The starting design is a helical minibinder of 68 residues that rests its second and third helices against a helical surface of the chromosome partition protein Smc from Saezia sanguinis.

Target sequence: MFEQLKEQASKLEQEVKLKKELEAEDKEVLKQLSLDLNAHAAGESADQRDALIERLNTSYGKFHEKHPELSVVLQSAMQILQNMGV

Starting design: MSRAERAERRAFREIRRIRRRLERAIANGGDKREAGRLYKLLDDPPKAPAARRAFLKLQLDVVNVIDA

In silico complex, binder last:
């Protein structure tokens, strides 16, 4: 599961780099999410897991309609984090 | 019963209500429009830890119907 989470973090970073139409603030939010997913994969904490799921979901709601490629990555990361929590 | 305990019970009742609607949406062929409405209702996570975890799981289950 940690390897899968790192894979989604990498995909998220790639999507952010490729999406020129994203505002700088949105790119920074998504980039920080990618960094935090990698950090979580290195040392899991239950308290941080739920906060990450909330942050991922906020981005999902914002980008779902216009950026389906991003939303798939966000959805996958949320599913992996839920599976890790039992 | 404390205020926190009452709030937690209300949160779980709402989670069950939305869960039942989601189950109907799935049974009706994955009704994405209903799932979208349910997603909008899930905008205020409860503070009680167990209810918050259940809320976040329900939220993802709704997302999975939207993007099925």
């Amino acid at each position: 599961m940690f390897e899968q989470l790192k894979e989604q973090a990498s995909k998220l970073e790639q999507e952010v780099k490729l999406k020129k139409e994203l505002e700088a603030e949105d790119k920074e939010v998504l980039k920080q999410l990618s960094l935090d997913l990698n950090a979580h994969a290195a040392g899991e904490s239950a308290d941080q897991r739920d906060a990450l799921i909330e942050r991922l979901n906020t981005s999902y709601g914002k980008f779902h309609e216009k950026h389906p490629e991003l939303s798939v990555v966000l959805q996958s990361a949320m599913q992996i984090l839920q599976n890790m929590g039992v | 019963m404390s205020r926190a305990e009452r709030a937690e019970r209300r949160a779980f009742r709402e989670i069950r209500r939305i869960r039942r609607r989601l189950e109907r949406a799935i049974a009706n062929g994955g009704d994405k429009r209903e799932a979208g409405r349910l997603y909008k209702l899930l905008d205020d996570p409860p503070k009680a830890p167990a209810a918050r975890r259940a809320f976040l799981k329900l939220q993802l289950d709704v997302v999975n119907v939207i993007d099925a």

From the binder's second helix, Tyr39 reaches the target's Asn57, Tyr60 and Gly61. Along the third, binder Arg52 forms a salt bridge with target Glu54, Leu56, Leu60 and Val63 supply nonpolar packing, and Gln59, Asn64 and Asp67 make hydrogen bonds. All structures and binding effects here are inferred by computation, not observed. Every swap is made in the binder, and each trial is compared with the baseline, the best design so far.

The first trial changes tyrosine 39 to phenylalanine and leucine 41 to glutamine. Tyr39 packs against target Asn57, Tyr60 and Gly61, hydrogen bonding to Asn57 and the Gly61 backbone, while Leu41 has no consistent target contact. The variant is predicted to bind worse. It has no reliable pose, and the cause could be the missing hydroxyl, a helix less well supported by glutamine, or both.

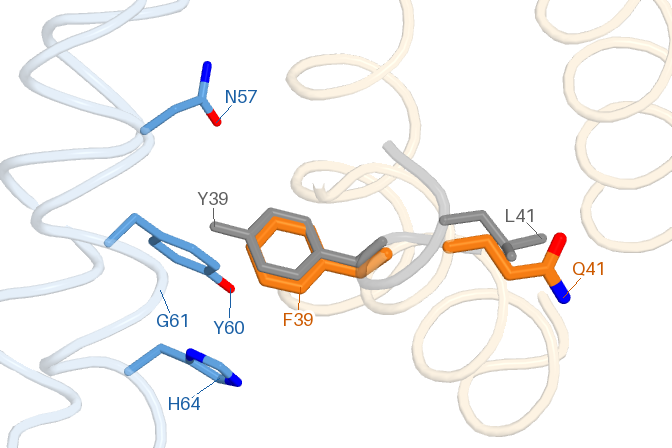
Tyrosine 39 to phenylalanine and leucine 41 to glutamine near target Asn57, Tyr60 and Gly61, with old side chains gray, new ones orange and target residues blue. Dashes in these pictures mark polar contacts in a single prediction; the description keeps to bonds found in a majority of the models.

The next swap is glycine 36 to leucine, at a second-helix position with no lasting target contact. This variant is predicted to bind more strongly, and it becomes the baseline. Leu36 only grazes target His64. Replacing a flexible glycine may steady the helix, but so light a contact explains little.

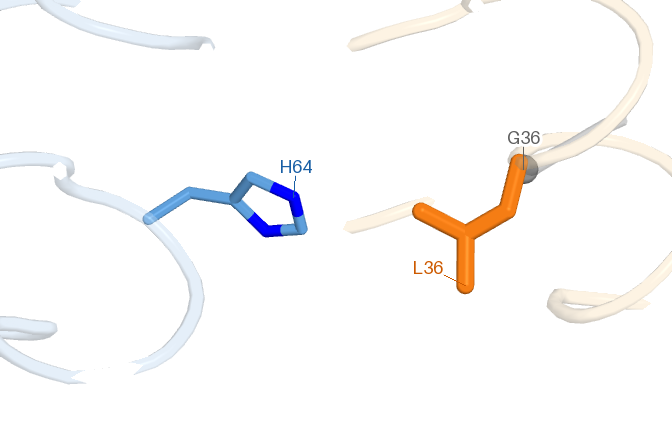
Glycine 36 to leucine beside target His64.

Changing valine 63 to isoleucine enlarges a side chain that lies against target Tyr60 and Gln75. The swap is expected to weaken binding greatly and is dropped. The model finds no dependable placement, suggesting that in these surroundings even one more methylene group is hard to accommodate.

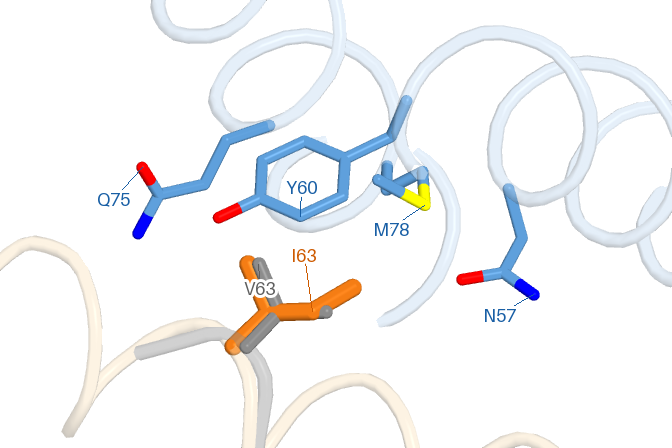
Valine 63 to isoleucine among target Tyr60, Gln75 and Met78.

Another trial changes leucine 60 to serine. The leucine nestles against target Met78, Gln79 and Gln82. Predicted binding deteriorates sharply, so leucine stays. The variant's pose is uncertain, and a small polar side chain probably cannot cover the methionine and the glutamine stems as leucine does.

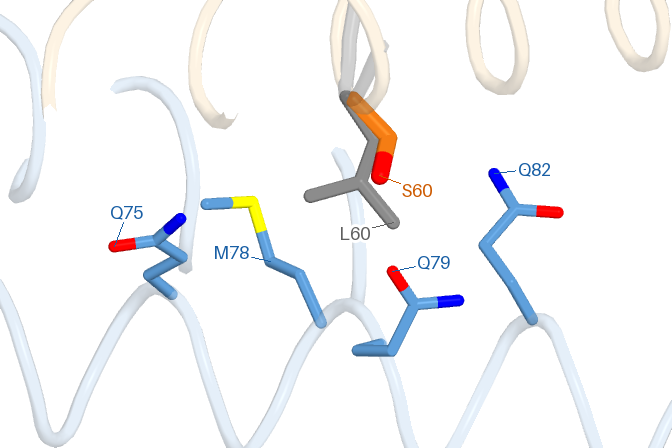
Leucine 60 to serine, overlaid on the earlier design's pose, with target Met78, Gln79 and Gln82.

Valine 63 to isoleucine is then paired with aspartate 67 to asparagine. Val63 touches target Tyr60 and Gln75, while Asp67 leans on Tyr60 and hydrogen bonds to it. In terms of predicted binding, the pair is a large improvement, and both swaps are carried forward. Ile63 now also reaches target Met78. Asn67 keeps its hold on Tyr60, adds hydrogen bonds to Ser71 and Gln75, and packs against Gln75, although some packing around target Asp50, Glu54 and Asn57 is lost.

Unlike aspartate, a neutral amide can both donate and accept hydrogen bonds, which plausibly suits this polar patch. Since isoleucine alone fared poorly, asparagine appears to make the difference, though it is not tested with valine.

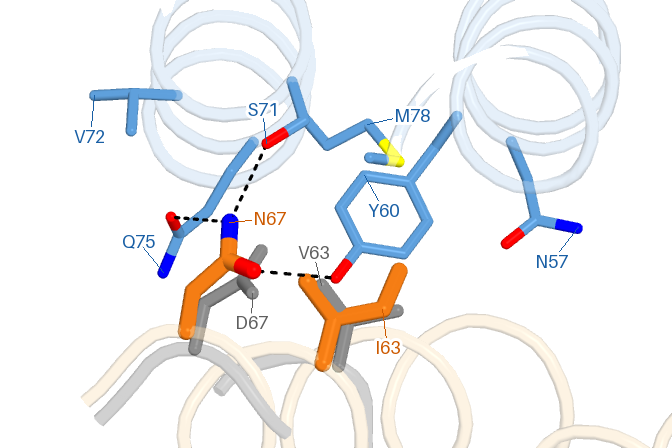
Valine 63 to isoleucine and aspartate 67 to asparagine with target Tyr60, Ser71, Gln75 and Met78.

The following trial changes tyrosine 39 to histidine and leucine 60 to phenylalanine. The old residues cover target Asn57, Tyr60 and Gly61, and Met78, Gln79 and Gln82, respectively. The variant is predicted to bind far worse and is discarded. No convincing pose emerges. Histidine offers a smaller, more polar ring and phenylalanine may crowd its site, but their effects cannot be separated.

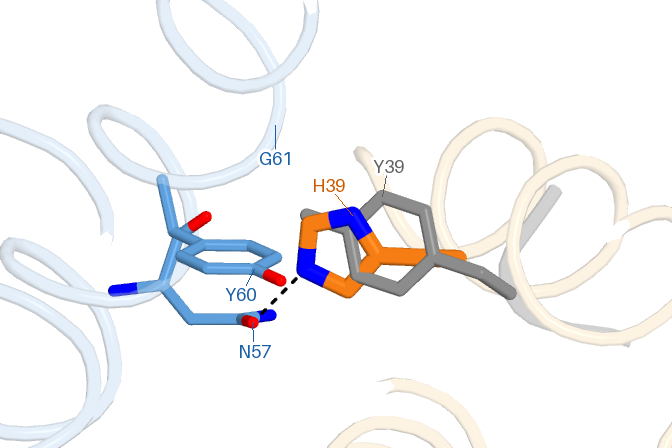
Tyrosine 39 to histidine near target Asn57, Tyr60 and Gly61.

Next come tyrosine 39 to glutamine and asparagine 67 to methionine. Both old residues touch target Tyr60, with Tyr39 also bonding to Asn57 and Gly61, and Asn67 to Ser71 and Gln75. This variant is expected to bind much more weakly than the baseline, which stands. Its placement is unresolved. Losing either the flat ring or the hydrogen-bonding amide at position 67 could be responsible.

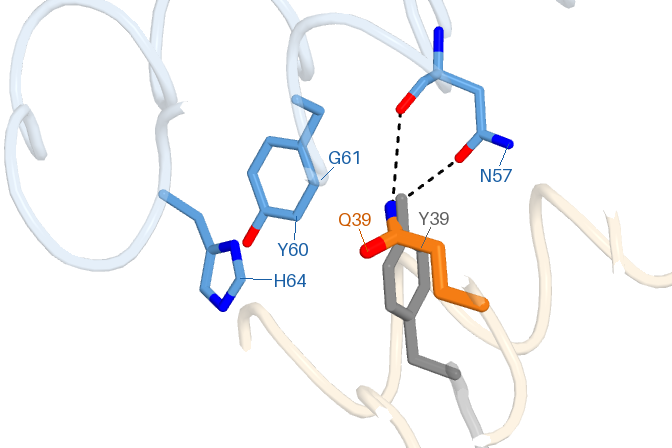
Tyrosine 39 to glutamine near target Asn57, Tyr60 and Gly61.

Leucine 56 to isoleucine is tried with isoleucine 66 to phenylalanine. Leu56 sits against target Asp50, Ile53 and Glu54 and has a backbone hydrogen bond with Gln82, whereas Ile66 merely brushes Tyr60 and His64. The swaps are expected to weaken binding severely, and neither is kept. With no trustworthy pose, one can only suspect the shifted branch point at position 56 or the added bulk at 66.

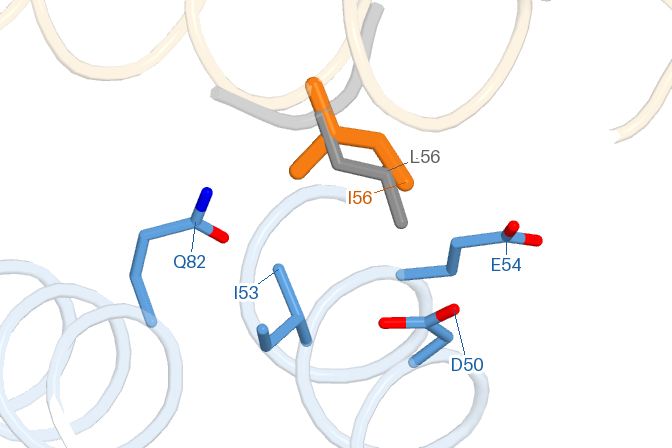
Leucine 56 to isoleucine with target Asp50, Ile53, Glu54 and Gln82.

The next trial combines tyrosine 39 to phenylalanine with aspartate 43 to lysine. Tyr39 both packs and hydrogen bonds around target Asn57 and Gly61, while Asp43 lies in a loop without a regular target partner. Predicted binding improves, and both swaps join the baseline. Phe39 still covers Asn57, Tyr60 and Gly61, so the hydroxyl seems dispensable here. Binder Pro45 regains contact with target Glu54, and Arg52 loses a salt bridge to Asp50.

Lys43 makes no stable contact, though its positive charge might suit the target's acidic residues from a distance. Neither swap can be credited alone, and phenylalanine's different showing in the first trial may reflect its partner swap or the earlier baseline.

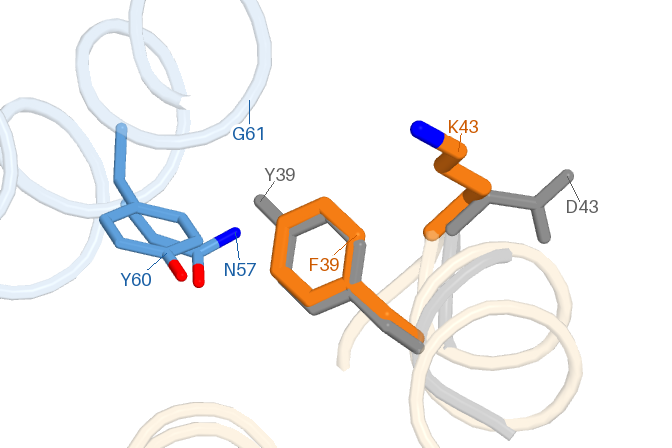
Tyrosine 39 to phenylalanine and aspartate 43 to lysine, with target Asn57, Tyr60 and Gly61.

A single swap, leucine 56 to methionine, replaces the side chain spanning target Asp50, Ile53 and Glu54. In terms of predicted binding, it is a step backward, and leucine is retained. Met56 keeps Asp50, Ile53 and the backbone bond with Gln82 but misses Glu54. Binder Pro45 also leaves Glu54, and Lys57 leaves Gln82. An unbranched, flexible chain probably matches this site less closely.

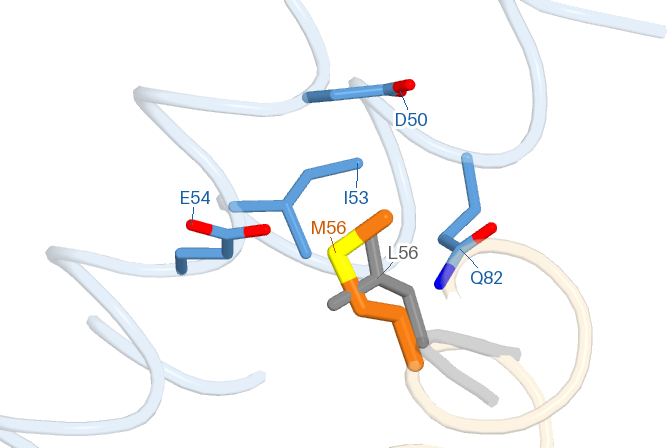
Leucine 56 to methionine with target Asp50, Ile53, Glu54 and Gln82.

Phenylalanine 39 to alanine is next, together with lysine 57 to tyrosine. Phe39 lies over target Asn57, Tyr60 and Gly61, and binder Lys57 rests on Gln82. The variant is predicted to bind far worse and is set aside. The model cannot place it with confidence. Alanine would leave the ring's patch exposed, though the bulky tyrosine may also contribute.

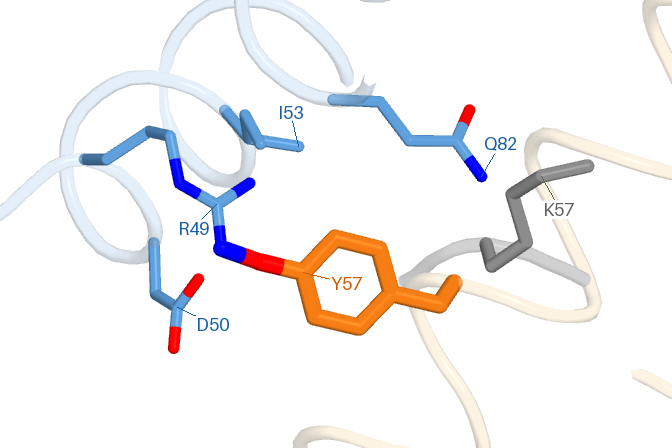
Lysine 57 to tyrosine near target Asp50, Ile53 and Gln82.

Leucine 36 to methionine alters the residue that skims target His64. The variant is expected to bind much more weakly, so Leu36 remains. Met36 packs more fully against His64, but binder Phe39 loses target Asn57, and Asn67 loses its packing on Tyr60 and its bond to Ser71. The closer contact at the edge may pull the binder out of register at the centre.

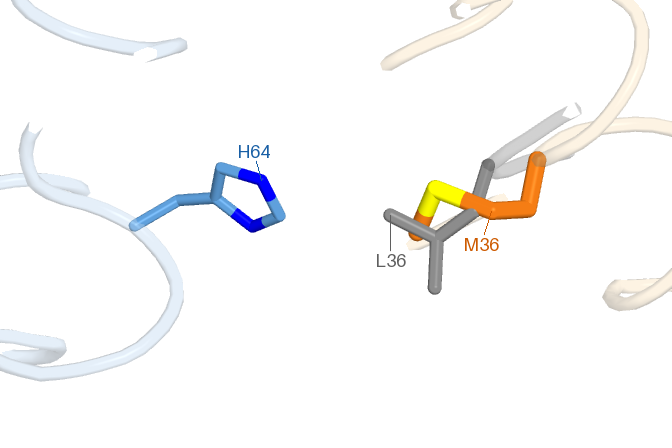
Leucine 36 to methionine beside target His64.

Changing asparagine 64 to glutamate replaces an amide that hydrogen bonds to target Gln75. This is expected to weaken binding greatly, and the baseline is unchanged. No credible pose results. Glutamate is longer, charged and unable to donate a side-chain hydrogen bond, any of which could upset the pairing.

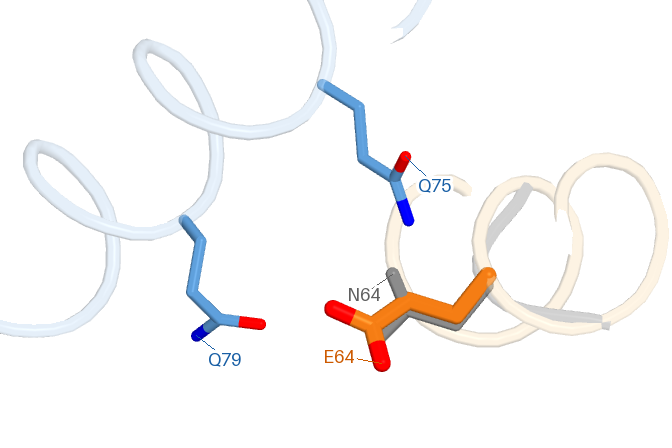
Asparagine 64 to glutamate, overlaid on the earlier design's pose, with target Gln75 and Gln79.

Isoleucine 63 to methionine follows, at the position held between target Tyr60, Gln75 and Met78. Predicted binding falls steeply, and isoleucine stays. The pose is again in doubt. The site seems to prefer a compact, branched side chain, with valine or isoleucine suiting it according to the neighbouring residues.

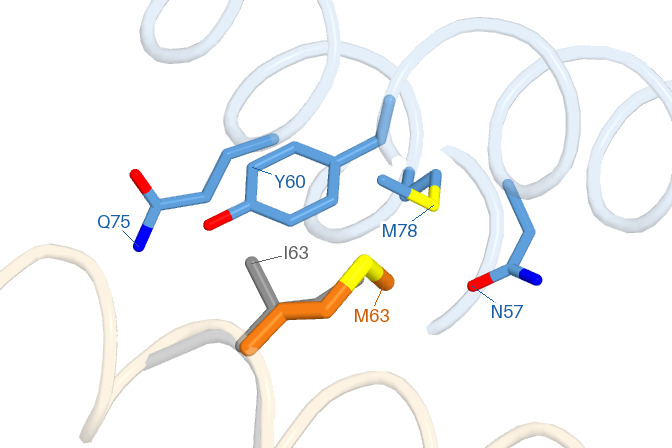
Isoleucine 63 to methionine, overlaid on the earlier design's pose, with target Tyr60, Gln75 and Met78.

Arginine 52 to asparagine is combined with leucine 56 to arginine. Arg52 forms the salt bridge with target Glu54, and Leu56 covers Asp50, Ile53 and Glu54. In terms of predicted binding, the pair is a setback and is not adopted. Asn52 scarcely reaches Asp50, while Arg56 keeps Asp50 and the backbone bond with Gln82 but gives up Ile53 and Glu54. New packing by binder Leu36 on His64 and Ile66 on Tyr60 apparently cannot offset the lost salt bridge and nonpolar cover.

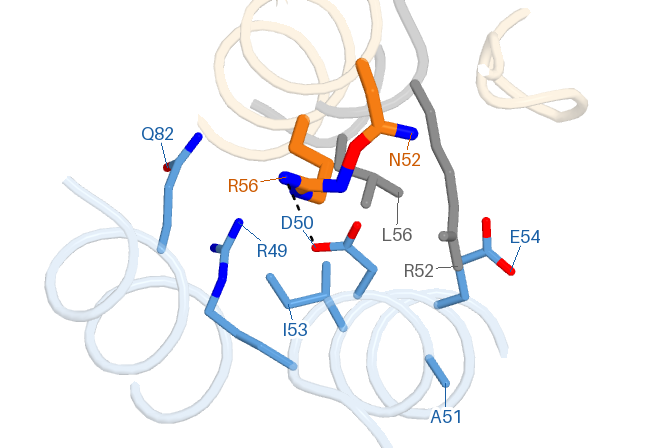
Arginine 52 to asparagine and leucine 56 to arginine with target Asp50, Ile53, Glu54 and Gln82.

Leucine 56 to phenylalanine puts a ring in place of the side chain touching target Asp50, Ile53 and Glu54. The variant is predicted to bind far worse, and the swap is dropped. Phe56 shifts toward target Asn57, losing Asp50 and the backbone bond with Gln82. Binder Arg53 gains a salt bridge to Asp50 and Gln59 a hydrogen bond to Asn57, but Phe39 slips off Asn57 and Gly61, and Pro45 off Glu54. The ring probably displaces the surrounding interface.

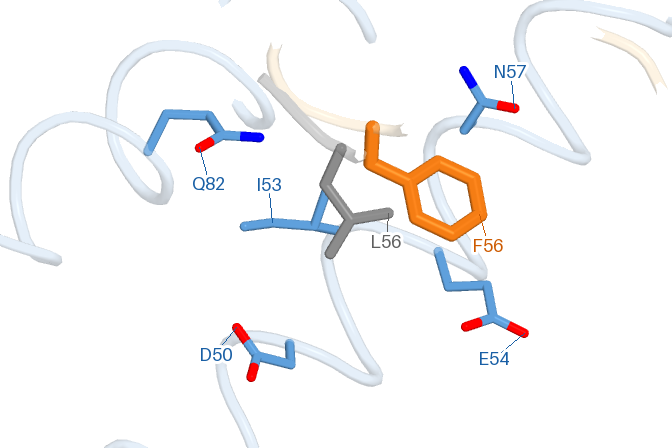
Leucine 56 to phenylalanine with target Asp50, Ile53, Glu54, Asn57 and Gln82.

The best design overall therefore carries glycine 36 to leucine, tyrosine 39 to phenylalanine, aspartate 43 to lysine, valine 63 to isoleucine and aspartate 67 to asparagine. It is predicted to bind far better than the starting design, with a confidently modelled interface.

Final design: MSRAERAERRAFREIRRIRRRLERAIANGGDKREALRLFKLLKDPPKAPAARRAFLKLQLDVINVINA

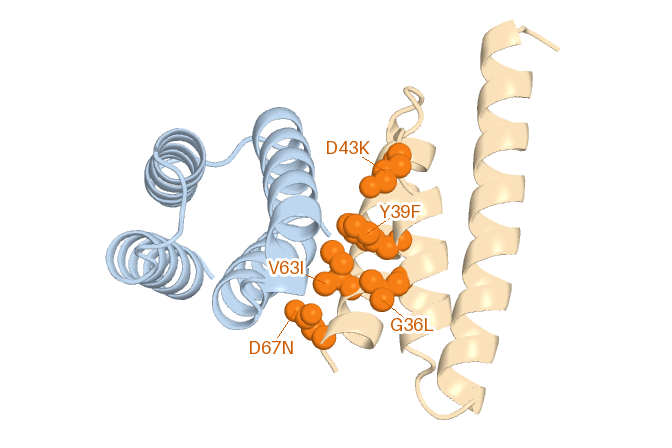
The final complex, with the target pale blue, the binder pale orange and side chains that differ from the start as orange spheres.

For this target, the predictions favor closely fitted nonpolar side chains bordered by polar partners. The binder's third helix carries most of the interface, with Leu56 over target Ile53, Leu60 against Met78, and Ile63 between Tyr60, Gln75 and Met78. Isoleucine at 63 is favored only alongside Asn67, whose amide engages Tyr60, Ser71 and Gln75. Binder Asn64 also pairs with Gln75, and Arg52 supplies a positive charge for Glu54. On the second helix, the predictions favor a six-membered aromatic ring at 39, lying over target Asn57, Tyr60 and Gly61, and leucine at 36.

They disfavor methionine at 36, 56 or 63, phenylalanine at 56, serine at 60 and glutamate at 64. They also caution against judging a swap by its new contacts, since a gain at the edge can come with losses at the centre.